# Reshaping a nanobody against a Pseudomonas restriction endonuclease

The target was a Pseudomonas restriction endonuclease, or possibly one domain of it: MPSSVARARAYAFYRQEGRCYYCDYPMYVTSPRKYAQLYGCSRQQALQMQCTAEHLVAKCEGGSNRPSNIAAACKVCNVRRHQGKVALPPQAYRELVQSKVMEGRWHPFRLAGSVVQP

The starting nanobody was: QVQLVESGGGLVQAGDSLRLSCAASGRTFSDYPMGWFRQALGKEREFVAVIFPVTLIPYYTDSVKGRFTISRDNAKNTVYLQMNSLKPEDTAVYYCARTEFPLRRGAFSTAYVNYWGQGTQVTVSS

Computed backbone of the complex, before any changes:
Amino acid sequence: MPSSVARARAYAFYRQEGRCYYCDYPMYVTSPRKYAQLYGCSRQQALQMQCTAEHLVAKCEGGSNRPSNIAAACKVCNVRRHQGKVALPPQAYRELVQSKVMEGRWHPFRLAGSVVQP
Amino acid sequence: QVQLVESGGGLVQAGDSLRLSCAASGRTFSDYPMGWFRQALGKEREFVAVIFPVTLIPYYTDSVKGRFTISRDNAKNTVYLQMNSLKPEDTAVYYCARTEFPLRRGAFSTAYVNYWGQGTQVTVSS
């Protein structure tokens, strides 16, 4: 039986049209191989794009498992947000990630429509 | 429900500076990326600059980097564009814009701009 967190993540994934809350890259749920074929990246690169559950307010800060506090985020965005002692607030982190994606400095590969250059 | 009003345009000589301002009405202004686009006569409206609401990180089109500075004052619901070392190719109508988030899908495309100002003319003579 899927957990309440897993159901909330699935709902967020649907609501976000399969795209990461932070970097706006498409994500996969089950098949990194199909992802790599679809987007023309390596299997290793695709593994970074697994859809994960992201607590917008962290559980240790009182964040709930309700759908309103769960976003779908790719594995690399979720992991990197929580590597420091204190995670940035969700909106500030989202802005930081997107600024780095625009500069080509977030993911080691580029997807069609993932970066818009002036 | 949201109105954007630009000011500060005018006629200047090449090498001069201008500062554009954009005053916004409405209460959600500070939650959105804000930017500037421009449209030269006979051309498509194009991206100039955008600034994030929380981190205040700016982003610029290549032709204006180092010359233009975007800033915002969220308490005053105002966005600014400081334009230095103006060139004749900077001549255009400049539009303030509120864009969608995520930035990359909305910041550089007019299709994702929620609200536009009326525009202010900037003319740079040689």
């Amino acid at each position: 039986m899927p957990s309440s967190v897993a159901r909330a993540r699935a709902y967020a994934f649907y609501r976000q049209e399969g795209r990461c809350y932070y970097c706006d890259y498409p994500m996969y749920v089950t098949s990194p191989r199909k992802y790599a074929q679809l987007y023309g990246c390596s299997r290793q690169q695709a593994l970074q794009m697994q859809c994960t559950a992201e607590h917008l307010v962290a559980k240790c800060e009182g964040g709930s498992n309700r759908p309103s506090n769960i976003a779908a985020a790719c594995k690399v965005c979720n992991v990197r947000r929580h590597q420091g002692k204190v995670a940035l607030p969700p909106q500030a982190y989202r802005e930081l990630v997107q600024s780095k994606v625009m500069e080509g400095r977030w993911h080691p590969f580029r997807l069609a429509g993932s970066v818009v250059q002036p | 429900q949201v109105q954007l009003v630009e000011s500060g345009g005018g006629l200047v000589q090449a090498g001069d500076s201008l500062r554009l301002s954009c005053a916004a009405s409405g209460r959600t202004f500070s939650d959105y990326p804000m930017g500037w686009f421009r449209q030269a006569l006979g051309k498509e409206r194009e991206f100039v600059a955008v600034i994030f609401p929380v981190t205040l990180i700016p982003y610029y089109t290549d032709s204006v980097k180092g010359r233009f500075t975007i800033s915002r004052d969220n308490a005053k619901n105002t966005v600014y564009l400081q334009m230095n070392s103006l060139k004749p190719e900077d001549t255009a109508v400049y539009y303030c814009a509120r864009t969608e988030f995520p930035l990359r899908r909305g910041a550089f495309s007019t299709a994702y701009v929620n609200y536009w100002g009326q525009g202010t003319q900037v003319t740079v003579s040689s």

The site combined a helical stretch of the target, from Gln91 to Met102, with loops carrying Arg19, Asp24 and Val116. The nanobody's CDR2 lay along the helix, while CDR3 reached both helix and loops. Residues are numbered sequentially along each chain, without an antibody scheme.

Every structure and binding outcome here was computed, and none was measured. Each round made two changes to the nanobody and compared the result with the working design, the best one so far.

## Round 1: Ile57→Lys and Arg105→Ser

We began with Ile57 in CDR2, which rested on the target's Ser99, and Arg105 in CDR3, which formed a salt bridge with the target's Asp24. Substituting lysine and serine gave a poorer predicted binder, and the starting design stayed. The variant had no reliable pose, so its contacts could not tell us which change mattered.

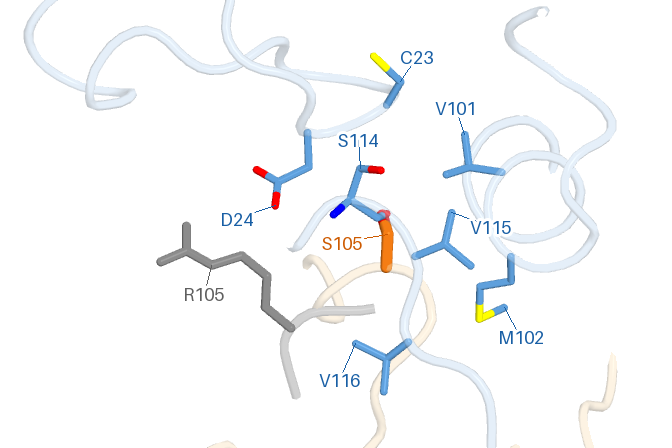
Arg105→Ser laid onto the earlier pose near target Asp24 and Ser114, with the old side chain gray, the new one orange and target residues blue. Only one of the repeated predictions is pictured each time, with dashes for its possible hydrogen bonds; the discussion ignores those that don't recur across predictions.

## Round 2: Pro53→Lys and Ile57→Asn

Both changes fell in CDR2, where Pro53 leaned on target Glu95 and Ile57 on target Ser99. This was a far poorer predicted binder, with no convincing placement, and it was dropped. Lysine might seem a natural partner for glutamate, but proline restrains the backbone, and the loop may have needed that stiffness.

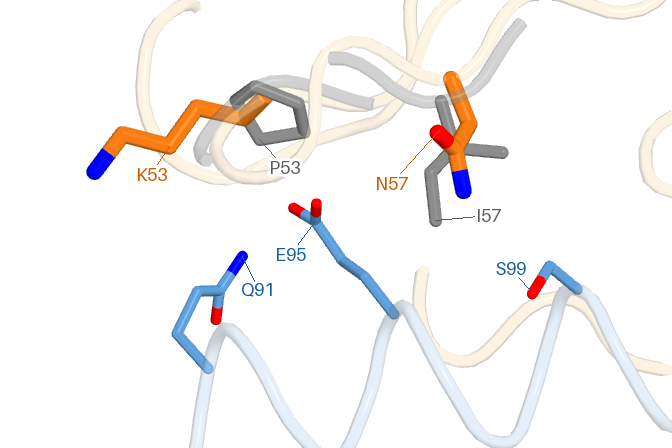
Pro53→Lys and Ile57→Asn with target Gln91, Glu95 and Ser99.

## Round 3: Asp31→Asn and Phe101→Gly

Asp31 in CDR1 only grazed the target's Gln91, whereas Phe101 in CDR3 lay across its Arg94, Glu95 and Gln98. The pair made a much poorer predicted binder and was set aside. No pose could be trusted. Glycine may have loosened CDR3, though its effect was not isolated.

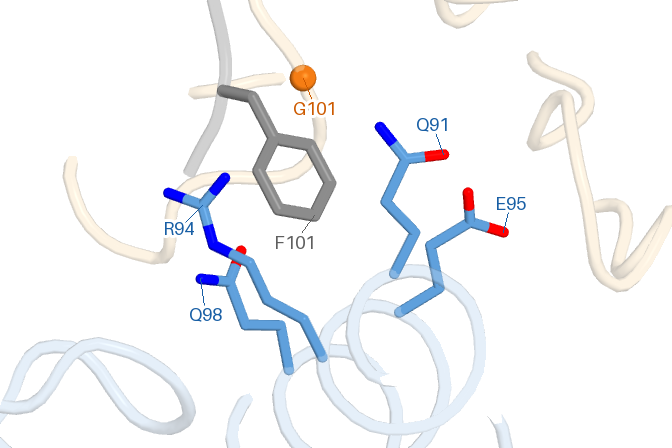
Phe101→Gly beside target Arg94, Glu95 and Gln98.

## Round 4: Pro102→Thr and Leu103→Val

Further along CDR3, Pro102 touched target Asp24. Leu103 sat against target Met102 and hydrogen-bonded through its backbone to target Gln98. The variant was about as good a predicted binder, so we kept the starting design.

Thr102 added a hydrogen bond to Asp24, and Val103 kept the backbone bond while settling against the target's Gln98 and Val101. The nanobody's Phe52 lost touch with target Ser99. Gains and losses probably balanced.

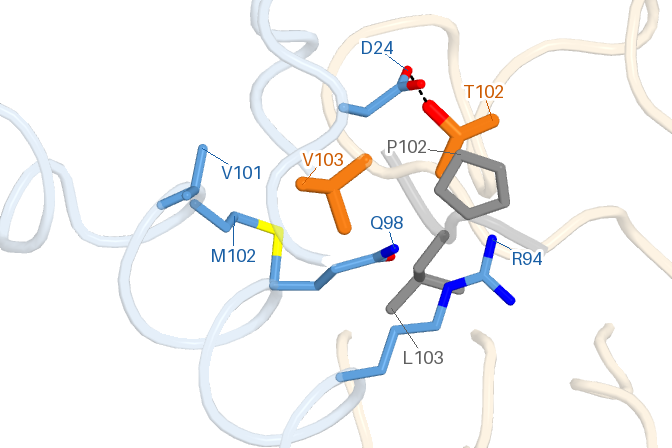
Pro102→Thr and Leu103→Val with target Asp24, Gln98, Val101 and Met102.

## Round 5: Phe101→Tyr and Arg105→Asn

Here the ring lying on the helix gained a hydroxyl, and the arginine paired with target Asp24 became neutral. Predicted binding hardly moved, and neither change was adopted.

Tyr101 made no lasting contact, while Asn105 hydrogen-bonded to target Arg19 and touched target Ser114. Arg105 had sat near that positively charged Arg19, so relief from repulsion may have offset the lost contacts.

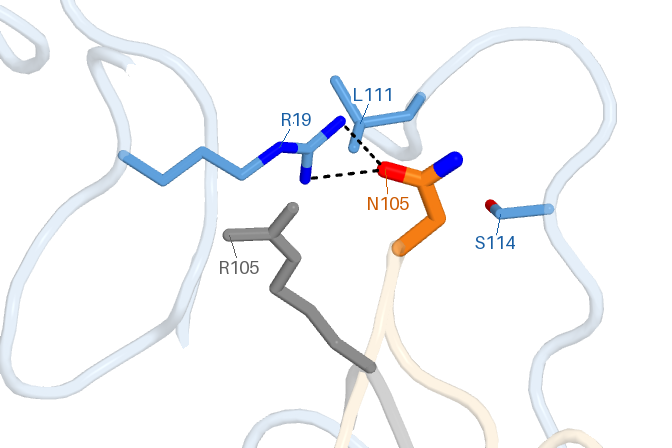
Arg105→Asn near target Arg19 and Ser114, with the old binder laid onto the new pose.

## Round 6: Val54→Lys and Phe101→His

Val54 in CDR2 nestled against the target's Gln91, Ala92 and Glu95, with a backbone hydrogen bond to Glu95. Phe101 covered the neighbouring helix surface. With lysine and histidine we got a far poorer predicted binder, which we discarded. It had no dependable pose. A long, charged lysine may fit badly in valine's snug place, but histidine could share the responsibility.

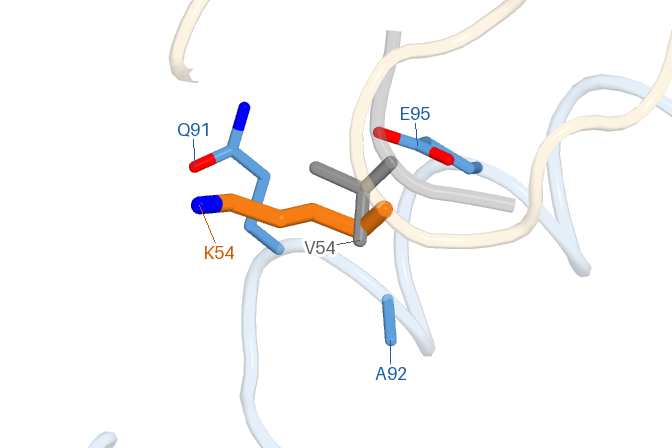
Val54→Lys with target Gln91, Ala92 and Glu95.

## Round 7: Phe52→Arg and Pro102→Ser

Phe52 in CDR2 spanned the target's Glu95, Ser99 and Met102, and Pro102 met its Asp24. A much poorer predicted binder resulted, leaving the starting design in place. The variant could not be positioned reliably. Since the similar Thr102 had been tolerated in round 4, replacing the central aromatic ring with a charge was the likelier cause.

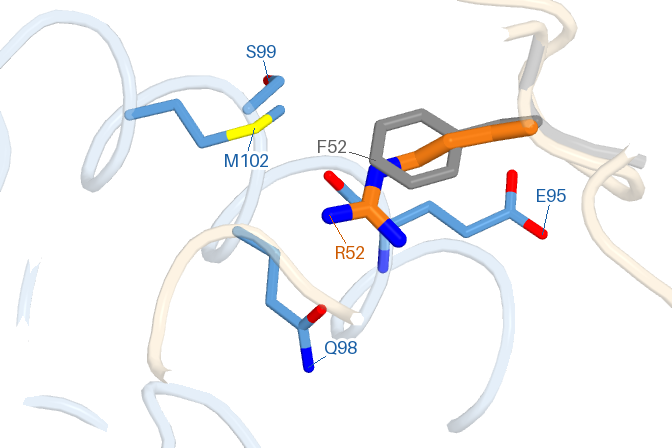
Phe52→Arg laid onto the earlier pose beside target Glu95, Ser99 and Met102.

## Round 8: Pro53→Ser and Ile57→Val

These were milder substitutions at the CDR2 positions touching target Glu95 and Ser99. The variant was a poorer predicted binder and was not kept. Its pose was uncertain, so either a freer backbone at 53 or a shorter side chain at 57 could have been responsible.

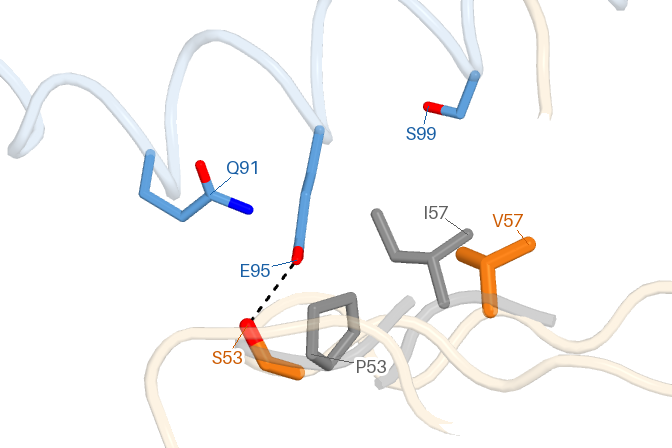
Pro53→Ser and Ile57→Val with target Gln91, Glu95 and Ser99.

## Round 9: Pro53→Ala and Thr55→Ile

Pro53 and Thr55 both touched target Glu95. Thr55 also met target Ala92 and hydrogen-bonded to Glu95 through backbone and side chain. Together the changes made a poorer predicted binder, and we left them behind.

Ala53 gained a backbone hydrogen bond to Glu95, and Ile55 kept its own. But isoleucine has no hydroxyl, so the side-chain bond disappeared, as did the Ala92 contact. Those losses, perhaps with a looser loop, apparently outweighed the gain.

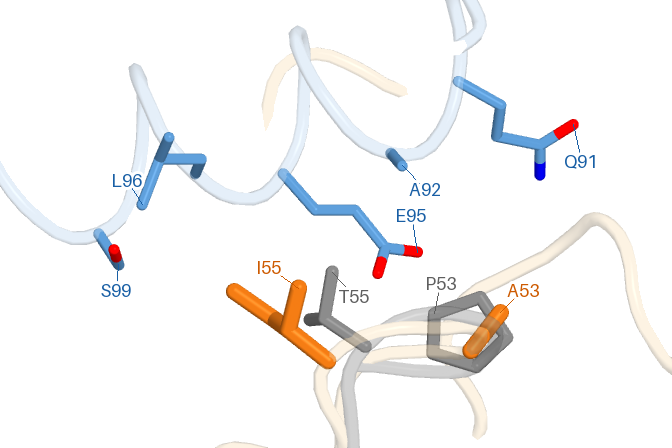
Pro53→Ala and Thr55→Ile with target Ala92 and Glu95.

## Round 10: Phe101→Gln and Phe108→Gly

This round removed two CDR3 rings: Phe101 from the helix, and Phe108 from the target's Met102 and Val116. The result was a better predicted binder, and it became the working design.

Gln101 hydrogen-bonded to target Gln91 and Glu95, while Gly108 made no steady contact. The pose shifted, bringing Phe52 onto target Gln98 and breaking Arg105's salt bridge. An amide suits that polar surface, and less bulk at 108 may have let the nanobody resettle, but neither change was tested alone.

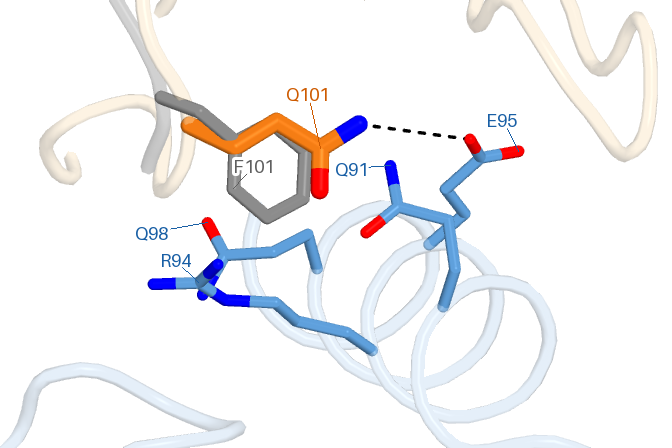
Phe101→Gln with target Gln91, Arg94, Glu95 and Gln98.

## Round 11: Phe52→Tyr and Leu103→Met

Phe52 now lay on the target's Glu95, Gln98 and Ser99, and Leu103 still pressed on its Met102. These conservative swaps produced a far poorer predicted binder, so the round 10 design stood.

Tyr52 lost the Gln98 contact. Met103 kept its backbone hydrogen bond but no longer packed against target Met102. This patch seemed sensitive to shape, although those losses hardly explain so large a drop.

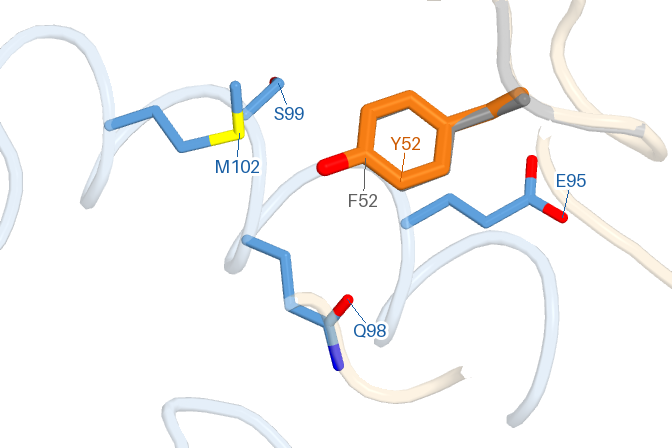
Phe52→Tyr with target Glu95, Gln98, Ser99 and Met102.

## Round 12: Tyr59→Phe and Leu103→Phe

Tyr59 in CDR2 and Leu103 both packed against target Met102, and Tyr59 also hydrogen-bonded to its backbone. Phenylalanine at both positions gave a poorer predicted binder, and the working design was retained.

Both rings touched Met102, and Phe59 reached target Glu103 too. What disappeared was tyrosine's hydrogen bond, making the missing hydroxyl a plausible cause.

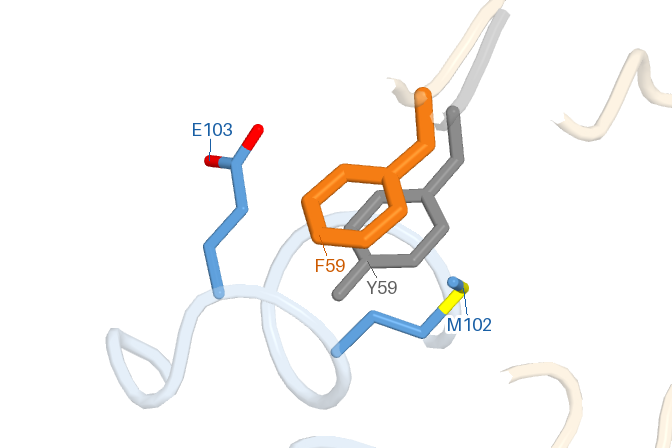
Tyr59→Phe with target Met102 and Glu103.

## Round 13: Ile57→Val and Gln101→Asp

Ile57, on target Ser99, was shortened, and Gln101, bonded to target Gln91 and Glu95, became acidic. We obtained a much poorer predicted binder and did not keep it. No credible pose emerged. Aspartate could be repelled by the target's acidic residues, but every variant lacking Ile57 had also lost its pose.

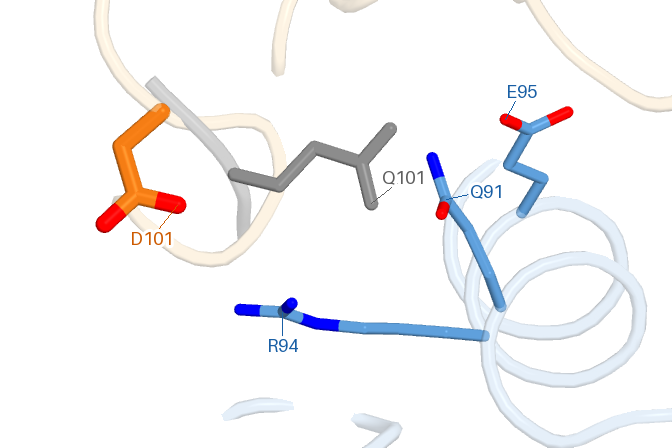
Gln101→Asp with target Gln91, Arg94 and Glu95.

## Round 14: Val54→Pro and Thr55→His

Val54 and Thr55 both touched target Ala92 and hydrogen-bonded to target Glu95. Their replacement left a far poorer predicted binder, which went no further. There was no reliable pose to inspect. Proline lacks a backbone NH and histidine is bulkier than threonine, so the grip on Glu95 was probably disrupted.

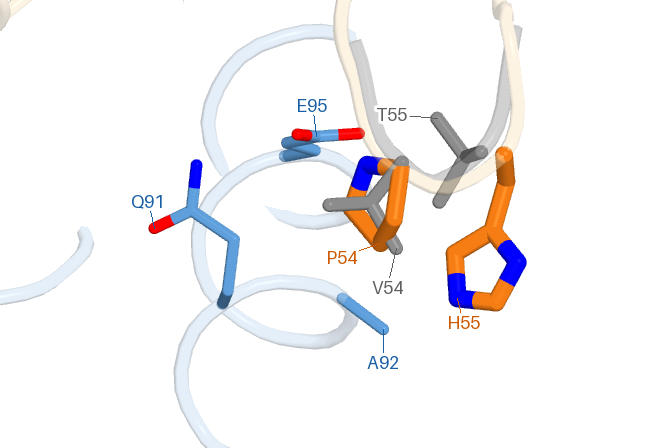
Val54→Pro and Thr55→His laid onto the earlier pose near target Gln91, Ala92 and Glu95.

## Round 15: Gln101→Asp and Arg105→Leu

Gln101, with its bonds to the helix, again became aspartate. Arg105, which now touched and hydrogen-bonded to target Tyr25, became leucine. This was neither a better nor a poorer predicted binder, and the working design stayed.

In a shifted pose, Asp101 lay near the like-charged target Asp24, and Leu105 merely brushed target Val116. Leu103 traded its backbone bond for packing on the target's Gln98 and Val101. Aspartate was thus tolerable here, which pointed toward Val57 as the trouble in round 13, unless Leu105 was compensating.

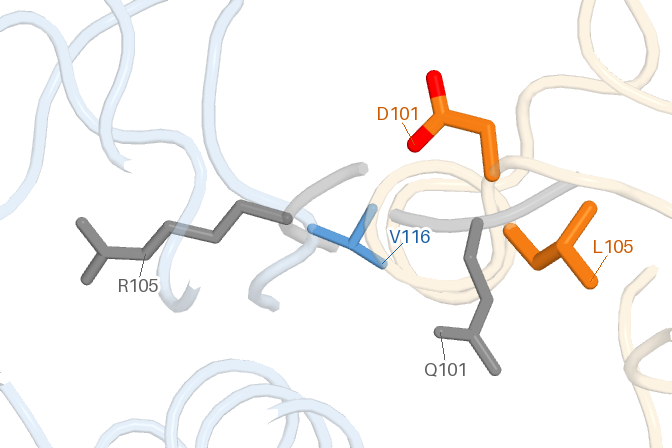
Gln101→Asp and Arg105→Leu with target Val116, the old binder laid onto the new pose.

## Round 16: Arg105→His and Tyr112→Gly

Arg105 was in contact with target Tyr25, while Tyr112, also in CDR3, only skimmed target Val116. Out came a better predicted binder, and both changes joined the working design.

Neither new residue held a steady contact. The pose moved, placing the nanobody's Val50 on target Met102 and Leu103 on target Gln98 and Val101. Gln101's bond to Gln91, Leu103's backbone bond and Pro102's contact with Asp24 were lost. The benefit was probably indirect, with smaller side chains allowing a closer fit on the helix.

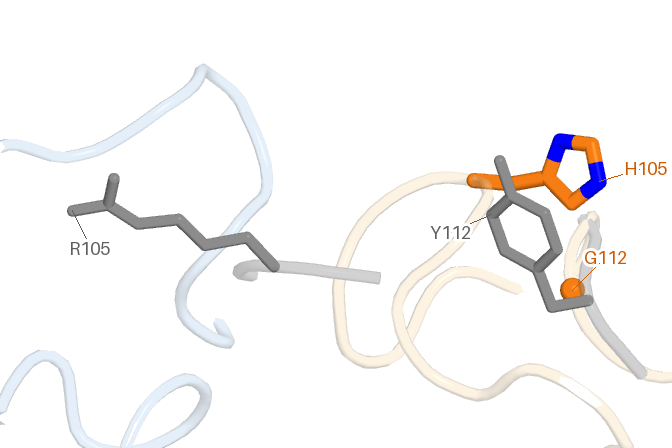
Arg105→His and Tyr112→Gly, with the old binder laid onto the new pose and no target residue near enough to draw.

## Round 17: Pro53→Leu and Tyr59→His

Pro53 still rested on target Glu95. Tyr59 bonded to the backbone of target Met102 and packed on that residue and the target's Glu103 and Val116. Leucine and histidine made a far poorer predicted binder, and neither was carried forward.

Leu53 gained a backbone bond to Glu95, while His59 bonded to target Ser99 instead of Met102 and lost Val116. Val50 came off Met102, and Ile57 came off target Leu96. The new hydrogen bonds apparently could not repay the lost hydrophobic packing.

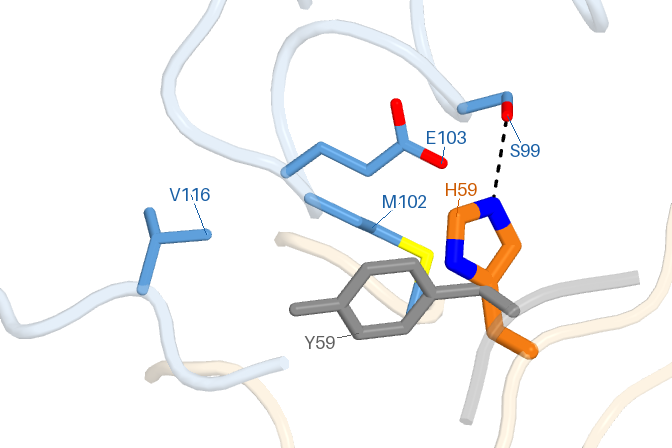
Tyr59→His with target Ser99, Met102, Glu103 and Val116.

## The final design

The best design came from round 16 and carried Phe101→Gln, Arg105→His, Phe108→Gly and Tyr112→Gly. It was a far better predicted binder than the start, with a confidently modelled interface.

Its sequence was: QVQLVESGGGLVQAGDSLRLSCAASGRTFSDYPMGWFRQALGKEREFVAVIFPVTLIPYYTDSVKGRFTISRDNAKNTVYLQMNSLKPEDTAVYYCARTEQPLRHGAGSTAGVNYWGQGTQVTVSS

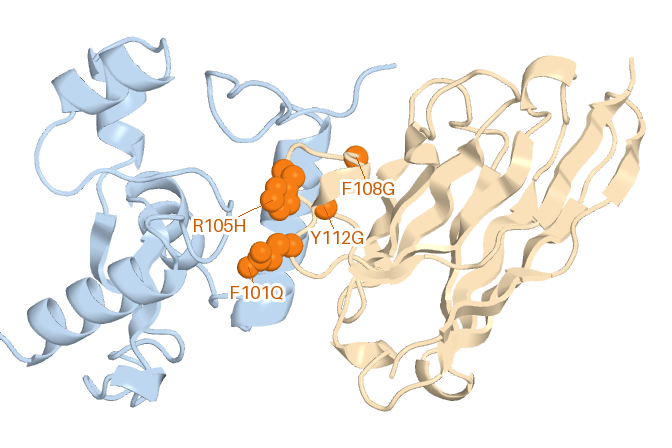
The whole final complex, with the target pale blue, the binder pale orange and the side chains that differ from the start as orange spheres.

## What this target wants

The predictions favored an intact CDR2 along the target's helix. That meant an aromatic Phe52, a rigid Pro53, and compact Val54 and Thr55 holding target Glu95 through their backbones and the threonine hydroxyl. Ile57 supplied a hydrophobic contact with target Leu96, and Tyr59 offered both a ring and a hydroxyl to target Met102.

That methionine was the hydrophobic hub, also contacted by the nanobody's Val50, Phe52, Pro102, Leu103 and Ala107. Position 103 did best with a branched aliphatic side chain. Arg104, never varied, formed salt bridges with the target's Glu17 and Asp24.

Elsewhere in CDR3, the predictions favored less bulk: glutamine at 101, histidine at 105 and glycine at 108 and 112, none of which held a steady contact in the end. They argued against adding charge to CDR2, replacing its proline or removing the hydroxyls at 55 and 59. Every variant altered in CDR2 was a poorer predicted binder, although with changes always made in pairs, each single-residue preference remains an inference.